The starting design is an antibody Fv whose heavy chain lies along a strand of a KTSC domain-containing protein from Bacteroidota, while its light chain covers neighbouring loops and a helix. Every structure and binding outcome here is computed, not measured.

Target: MKRIIEYRKLFNVTREANLADLKKVYRNLVKEWHPDKFQDGDPKKEEAELKSQEIIEAYSFLVSISPETHALTKDEYTEVINTEMIEDFQYKGMALKITFQNGNVYEYFNVQPSVYNKMRSTPTLERFARRHILSSYTFRKVMNTKGDN

Starting design: VH: EVQLQESGPSLVKPSQTLSLTCSVTGDYIKRRRSSWIRKFPGNKLEYMGYIRASGGTYYHPSLKSRISITRDTSKNQYYLQLNSVTTEDTATYYCARSGGAYWGQGTSVTVSS VL: DIVLTQSPATLSVTPGDSVSLSCRASQSIDNYLHWYQQKSHESPRLLIKYASTLLSGIPSRFSGSGSGTDFTLSINSVETEDFGMYFCQQAFSRPFTFGGGTKLEIK

A model of the two together, with the target as the first chain:
Amino acid sequence: MKRIIEYRKLFNVTREANLADLKKVYRNLVKEWHPDKFQDGDPKKEEAELKSQEIIEAYSFLVSISPETHALTKDEYTEVINTEMIEDFQYKGMALKITFQNGNVYEYFNVQPSVYNKMRSTPTLERFARRHILSSYTFRKVMNTKGDN
Amino acid sequence: EVQLQESGPSLVKPSQTLSLTCSVTGDYIKRRRSSWIRKFPGNKLEYMGYIRASGGTYYHPSLKSRISITRDTSKNQYYLQLNSVTTEDTATYYCARSGGAYWGQGTSVTVSS
Amino acid sequence: DIVLTQSPATLSVTPGDSVSLSCRASQSIDNYLHWYQQKSHESPRLLIKYASTLLSGIPSRFSGSGSGTDFTLSINSVETEDFGMYFCQQAFSRPFTFGGGTKLEIK
């Protein structure tokens, strides 16, 4: 939740921004904060480098949760949620991370603790998730490069 | 190639604790769930429970008061502990992973005086 | 718990026959049904997952069908290495449960 709000504020966009809108804002922010505008040793260059990293991270994140990205990946997502068993799940800070047996990982935002507690206790885990989680929250596919253990 | 191997005692006395080890090679146990399944005399199979990659556990409700599944990721081993055994716990015990794609050879455990 | 009823308990056939093994669930389990083969002194071997998905390395003479409550494992032209026990297992609801098995034996 905080990441979504923070990144949308940085990009000055609402949830209605499409991928073209995000790309346009991204290009303008990268141009505005490009470290090459400043000489080495200038305090503004260090600030620009930190800001550029934040802009890149925000862009990647906002693209990943975009409805347009979900539409482009709908067939893959639909197959996974209807056919794959859940391998594992983790809950932290109102974010629920679900790992499916094919290796795909998705992160769901603003999931209430009561929903997570029911998820932990249900005998029909995959059906529960399909009914109450997998189509009910802002989410992203996690591109696993960090080692999730 | 993924390989699983059970080890532990073949004979346990009633009221004691059954402790088994599954040693895993060719894959990391921290990446996928790890299960215990047993086969009773008469060919009845029971899914006892599992430990997930995150460390969370699931146990069969009839065993929940006396079962523990744990792991040591540095040794790439996971464990079954079954407390207060009776003769009804006599079975072949299997470790299994990847949704049943990989099984150990099984270890026969008899609970008897 | 979901009960899986396998029939017949024993099926005696001659190599080359085609056979069907039945698994019936006490309630709908969608397609969350797996088939295992277990030969004497061996561990179970997963043949089919999700009712109809054949695992890599399993001969194409094996197939699975069904959804809901009624499931079938079919073997087209049984071979001598196919004799043994066959179990179904549901993965719809915890606890996961197994059927009682069908013994496929030589006539």
């Amino acid at each position: 939740m905080k990441r979504i709000i923070e990144y949308r504020k940085l990009f000055n966009v609402t949830r209605e921004a499409n991928l073209a809108d995000l790309k346009k804002v991204y290009r303008n922010l990268v141009k505005e904060w490009h470290p090459d505008k400043f000489q080495d040793g200038d305090p503004k260059k260090e600030e620009a480098e930190l800001k550029s990293q934040e802009i890149i991270e925000a862009y990647s994140f906002l693209v990943s949760i975009s409805p347009e990205t979900h539409a482009l990946t709908k067939d893959e997502y639909t197959e996974v949620i209807n056919t794959e068993m859940i391998e594992d799940f983790q809950y932290k800070g109102m974010a629920l991370k679900i790992t499916f047996q094919n290796g795909n990982v998705y992160e769901y935002f603003n999931v209430q603790p009561s929903v997570y507690n029911k998820m932990r206790s249900t005998p029909t885990l995959e059906r529960f998730a399909r009914r109450h989680i997998l189509s009910s929250y802002t989410f992203r596919k996690v591109m696993n490069t960090k080692g999730d253990n | 190639e993924v390989q699983l191997q059970e080890s532990g005692p073949s004979l346990v006395k009633p009221s004691q604790t059954l402790s088994l080890t599954c040693s895993v090679t060719g894959d990391y146990i921290k990446r996928r769930r790890s299960s215990w399944i047993r086969k009773f005399p008469g060919n009845k199979l029971e899914y006892m429970g599992y430990i997930r990659a995150s460390g969370g556990t699931y146990y069969h409700p009839s065993l929940k008061s006396r079962i523990s599944i744990t792991r040591d990721t540095s040794k790439n081993q996971y464990y079954l502990q079954l407390n207060s055994v009776t003769t009804e716990d006599t079975a072949t015990y299997y470790c299994a992973r990847s949704g049943g794609a990989y099984w150990g050879q099984g270890t026969s455990v008899t609970v008897s005086s | 718990d979901i009960v899986l009823t396998q029939s017949p308990a024993t099926l005696s056939v001659t190599p080359g026959d085609s056979v069907s093994l039945s698994c019936r669930a006490s309630q709908s389990i969608d397609n969350y049904l797996h088939w295992y083969q277990q030969k004497s002194h061996e561990s179970p071997r997963l043949l089919i997952k999700y009712a109809s998905t054949l695992l890599s390395g399993i001969p194409s003479r094996f197939s699975g069908s069904g959804s809901g409550t009624d499931f079938t494992l079919s073997i087209n032209s049984v071979e001598t290495e196919d004799f043994g026990m066959y179990f179904c297992q549901q993965a719809f609801s915890r606890p996961f449960t197994f059927g009682g098995g069908t013994k496929l034996e030589i006539k």

Binder residues carry H: or L: and are numbered sequentially along each chain; unprefixed residues belong to the target. The heavy chain hydrogen-bonds to Ile86, Glu87, Asp88 and Gln101. The light chain surrounds Met85 and forms salt bridges with Glu126 and Arg130. Each variant is compared with its parent, the best design so far.

The first swap is L:arginine 94 to glutamine. The arginine pairs with Glu126, rests against Pro123 and Leu125, and bonds backbone to backbone with Pro123. Predicted affinity falls sharply, and the swap is dropped. The variant cannot be placed reliably, but losing the positive charge beside Glu126 is a plausible cause.

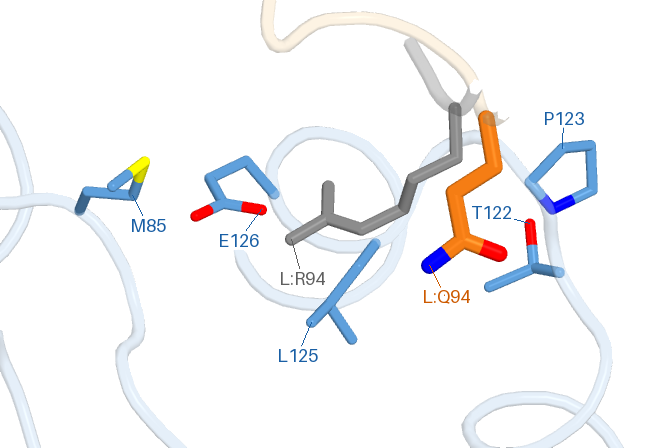
L:arginine 94 to glutamine near Pro123, Leu125 and Glu126, with the old side chain gray, the new one orange and target residues blue. Each close-up shows one of several predicted models, with close polar atoms joined by dashes; some don't hold up in repeat predictions, and the text doesn't count them.

H:arginine 33 to glycine removes a side chain that hydrogen-bonds to the backbone of Ile86 and Glu87. The swap is predicted to be neutral and is not kept. Glycine preserves the bond from its own main chain to Glu87, suggesting that the side chain is dispensable.

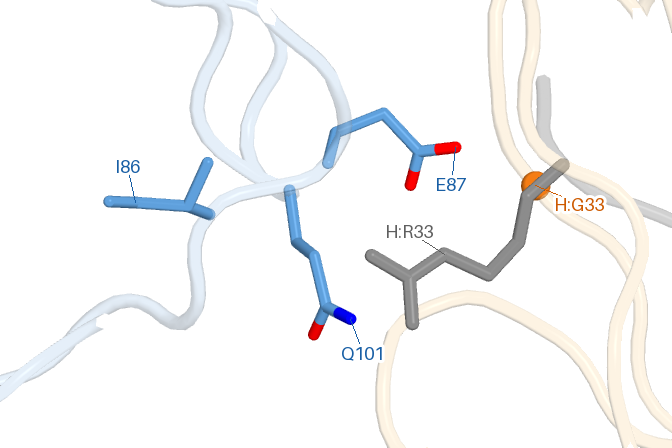
H:arginine 33 to glycine, with Ile86, Glu87 and Gln101.

H:lysine 30 to aspartate reverses a charge lying against Asn149. Computed binding goes down, so lysine stays. Aspartate finds no lasting partner, and its negative charge may be unwelcome near this acidic stretch of the target.

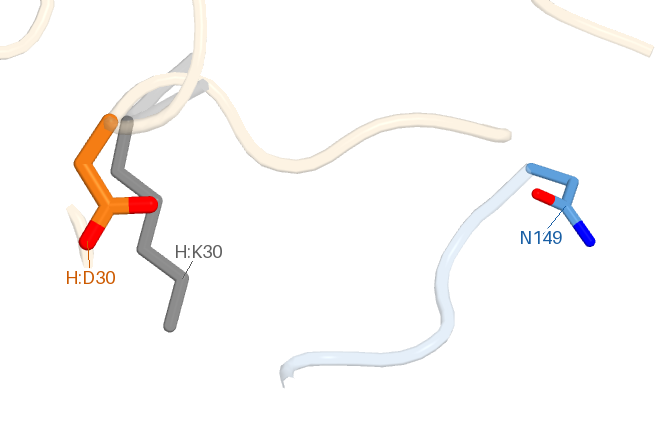
H:lysine 30 to aspartate, with Asn149.

One variant combines H:alanine 53 to proline with H:glycine 56 to isoleucine. The alanine grazes Asp88, and the glycine has no regular partner. The modelled interaction gets stronger, making this the parent. Proline sits against Glu87 and Asp88, isoleucine makes no persistent contact, and H:Arg52 gains a bond to the Phe89 backbone. A stiffer loop may fit the strand better, though neither swap can be credited alone.

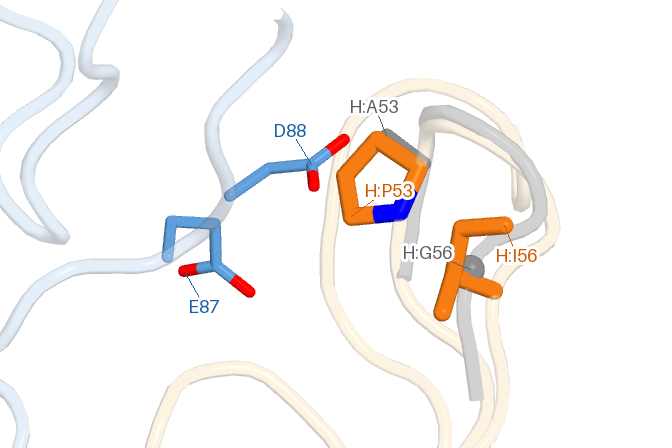
H:alanine 53 to proline and H:glycine 56 to isoleucine, with Glu87 and Asp88.

H:glycine 99 to phenylalanine adds a ring where the parent only brushes Gln101. Predicted affinity rises, and the swap is carried forward. The ring meets Met85, Ile86, Glu87 and Gln101, probably filling empty space. Its neighbour H:Ser98 gains hydrogen bonds to Glu87 and Gln101.

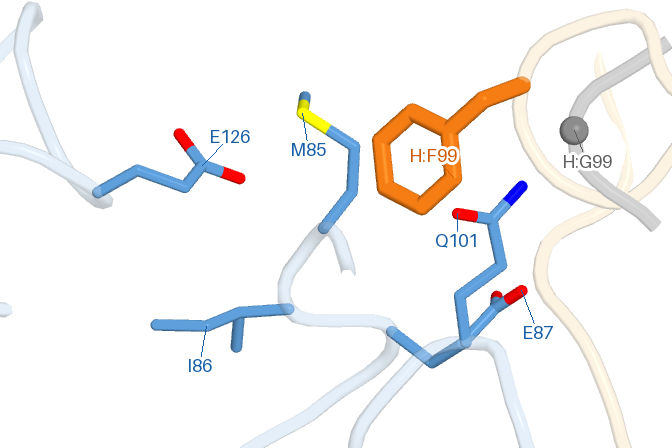
H:glycine 99 to phenylalanine, with Met85, Ile86, Glu87 and Gln101.

L:serine 93 to tyrosine enlarges a residue in faint contact with Pro123 and Thr124. It is predicted to be strongly deleterious and is discarded. Tyrosine lies against both residues, so the contacts do not explain the loss; its bulk may strain the loop carrying L:Arg94.

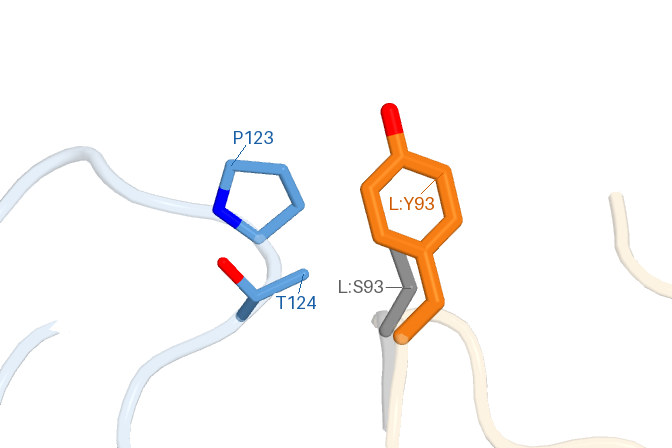
L:serine 93 to tyrosine, with Pro123 and Thr124.

H:phenylalanine 99 to valine comes with L:phenylalanine 92 to valine. The heavy-chain ring spans Met85 to Glu87 and Gln101, while the light-chain ring covers Thr124 and Arg127. Computed binding goes down, and both rings stay. H:Val99 no longer reaches Ile86 or Glu87, and L:Val92 misses Thr124. Reduced packing at either site could be responsible.

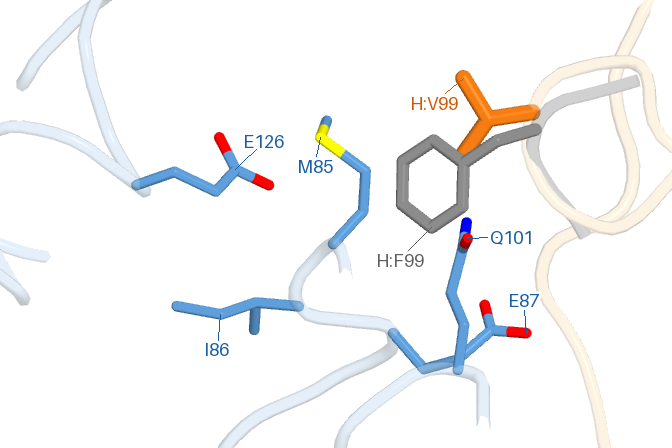
H:phenylalanine 99 to valine, with Met85, Ile86, Glu87 and Gln101.

L:tyrosine 50 to leucine is paired with L:phenylalanine 92 to tryptophan. The tyrosine lines Asn82 through Met85, bonding to the Glu84 and Met85 backbone; the phenylalanine touches Thr124 and Arg127. Predicted affinity holds level, and the parent stands. Leucine keeps only the packing against Thr83 and Met85, while tryptophan covers the same residues as before. Both swaps may be tolerated, or their effects may cancel.

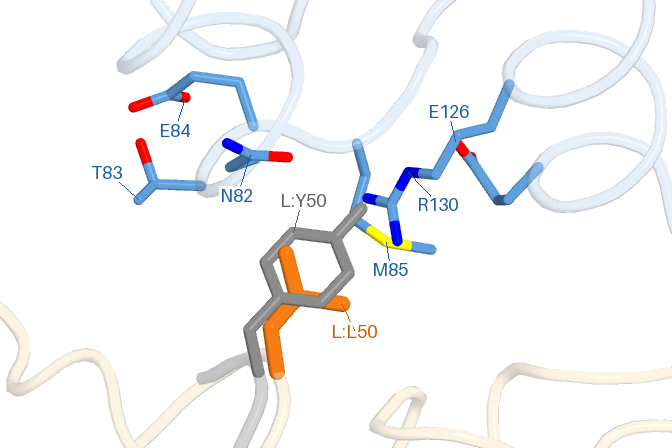
L:tyrosine 50 to leucine, with Asn82, Thr83, Glu84 and Met85.

H:serine 98 to threonine adds a methyl group to a residue bonded to Glu87 and Gln101. The modelled interaction gets much weaker, so serine is retained. Threonine makes neither bond, and L:Lys49 loses its hold on Thr83 and Glu84. The site seems too tight for a branched side chain.

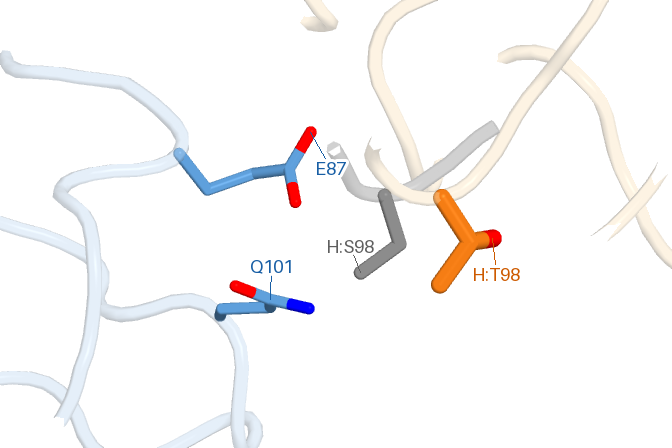
H:serine 98 to threonine, with Glu87 and Gln101.

H:tyrosine 28 to alanine accompanies L:asparagine 31 to aspartate. The tyrosine leans on Asn149, and the asparagine skims Arg130. Predicted affinity falls steeply, and neither swap is kept. Aspartate does form a salt bridge with Arg130, but alanine loses Asn149 and H:Ser98 lets go of Glu87. This variant alone cannot assign the cause.

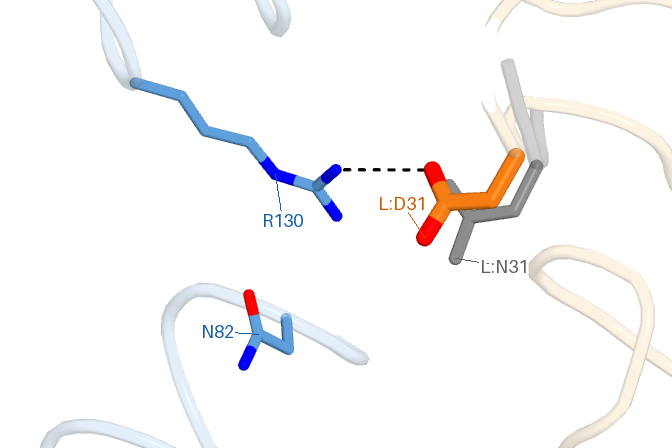
L:asparagine 31 to aspartate, with Asn82 and Arg130.

H:serine 54 to lysine replaces a residue that bonds to Asp88 through both hydroxyl and main chain. Computed binding goes far down, and serine stays. The antibody adopts a different pose, with lysine engaging Thr83 and Glu84. The long side chain probably cannot fit where serine sits against the strand.

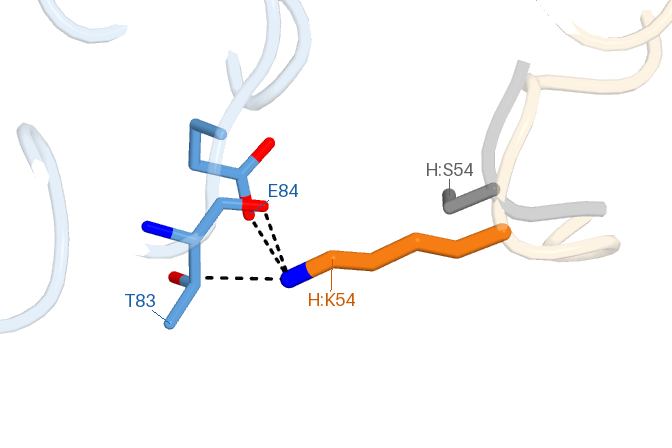
H:serine 54 to lysine, with Thr83, Glu84 and the old binder laid onto the new pose.

H:tyrosine 28 to alanine returns, now with L:phenylalanine 92 to tyrosine, altering the contacts with Asn149 and with Thr124 and Arg127, respectively. The pair is predicted to be neutral and is set aside. Alanine again loses Asn149, while tyrosine keeps the ring packing and adds a hydrogen bond to Arg127. Tolerance of H:Ala28 here casts suspicion on L:Asp31 in the earlier pair.

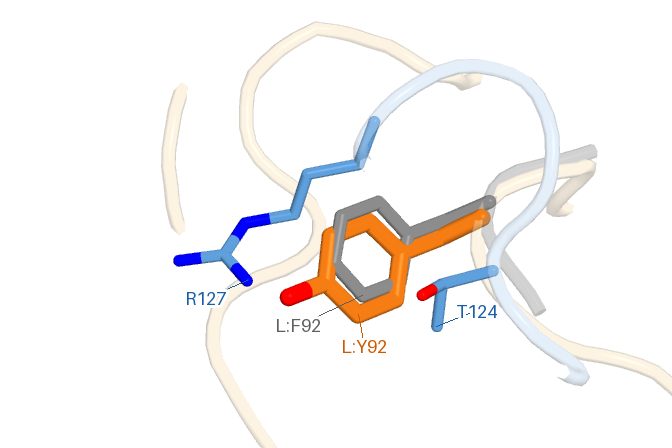
L:phenylalanine 92 to tyrosine, with Thr124 and Arg127.

H:arginine 33 to alanine is combined with L:aspartate 30 to glutamate. The arginine bonds to the Ile86 backbone and, through its main chain, to Glu87; the aspartate scarcely reaches Arg127. Predicted affinity rises, and this variant becomes the parent. The longer glutamate forms a salt bridge with Arg127. Alanine keeps the main-chain bond, while H:Arg52 gives up its Asp88 salt bridge and bonds to the Ile86 and Glu87 backbone. Either change could account for the gain.

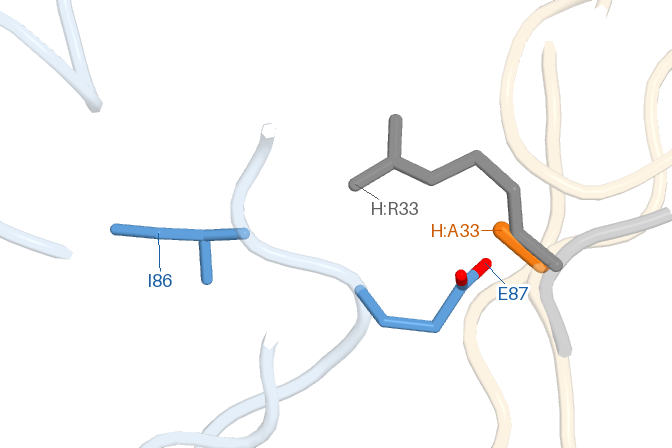
H:arginine 33 to alanine, with Ile86 and Glu87.

L:phenylalanine 92 to tyrosine is then made alone, on the ring facing Thr124 and Arg127. Computed binding is essentially unchanged, so phenylalanine remains. The hydroxyl again bonds to Arg127, but the ring appears to do the useful work.

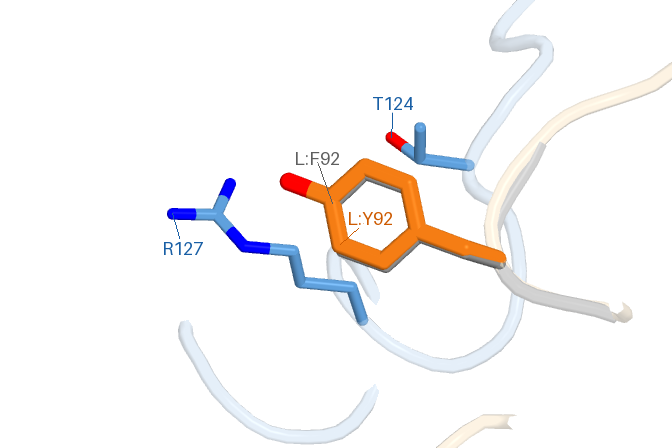
L:phenylalanine 92 to tyrosine as a single swap, with Thr124 and Arg127.

H:phenylalanine 99 to tryptophan enlarges a ring that now rests on Met85. The modelled interaction stays about as strong, and the swap is not adopted. Tryptophan also reaches Gln101 and bonds to the Ile86 backbone, yet either aromatic seems to fill the space adequately.

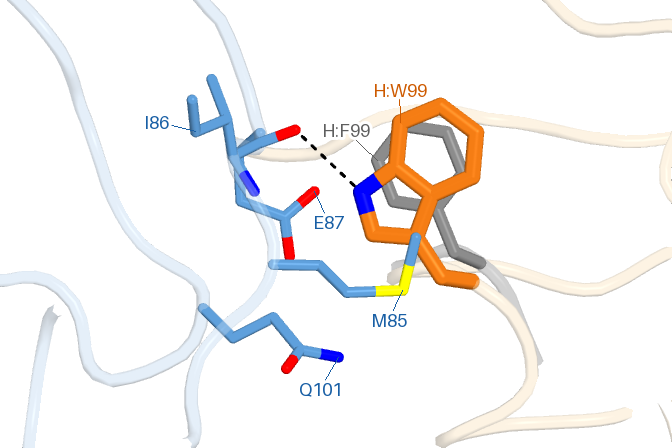
H:phenylalanine 99 to tryptophan, with Met85, Ile86, Glu87 and Gln101.

H:lysine 30 to glutamine comes with H:arginine 32 to alanine. The lysine only grazes Asn149, while the arginine lies against Glu87 and bonds to the Gln101 backbone. Predicted affinity hardly moves, and the parent is kept. Glutamine has no stable contact, and alanine only brushes Glu87. Neither positive charge looks essential, so the earlier loss with H:Asp30 more likely reflects aspartate itself.

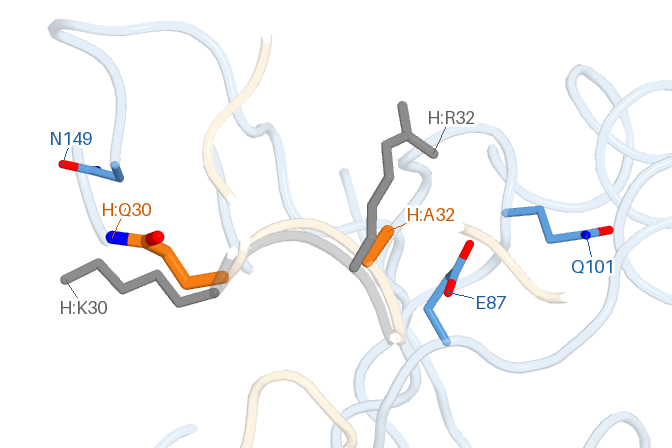
H:arginine 32 to alanine and H:lysine 30 to glutamine, with Glu87, Gln101 and Asn149.

The best design carries H:Ala33, H:Pro53, H:Ile56, H:Phe99 and L:Glu30. Its predicted affinity is far above that of the start, and its interface is modelled with confidence, with H:Ile56 now resting on Phe89.

Final design: VH: EVQLQESGPSLVKPSQTLSLTCSVTGDYIKRRASSWIRKFPGNKLEYMGYIRPSGITYYHPSLKSRISITRDTSKNQYYLQLNSVTTEDTATYYCARSFGAYWGQGTSVTVSS VL: DIVLTQSPATLSVTPGDSVSLSCRASQSIENYLHWYQQKSHESPRLLIKYASTLLSGIPSRFSGSGSGTDFTLSINSVETEDFGMYFCQQAFSRPFTFGGGTKLEIK

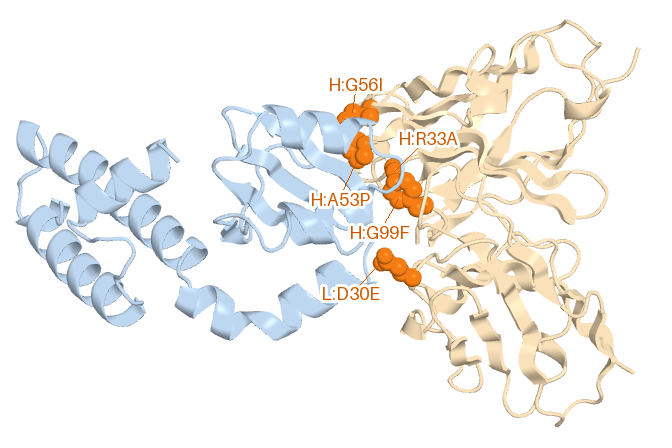
The whole final complex, with the target pale blue, the binder pale orange and side chains that differ from the start as orange spheres.

For this target, the predictions favor a hydrophobic enclosure around Met85, with an aromatic at H:99 joining L:Tyr50, L:Ala91 and L:Phe96. Along the strand, they favor small, unbranched serines at H:54 and H:98 for hydrogen bonding to Asp88 and Glu87. H:Arg52 bonds to the target backbone here, with H:Pro53 and H:Ile56 favored as a pair, and a small residue suffices at H:33. At the helix, they favor arginine at L:94 for Glu126, an aromatic at L:92 for Thr124 and Arg127, and glutamate at L:30, whose gain comes jointly with H:Ala33. They disfavor extra bulk at H:54, H:98 and L:93, loss of the charge at L:94, shrinking both the H:99 and L:92 rings, and aspartate at H:30 and probably L:31.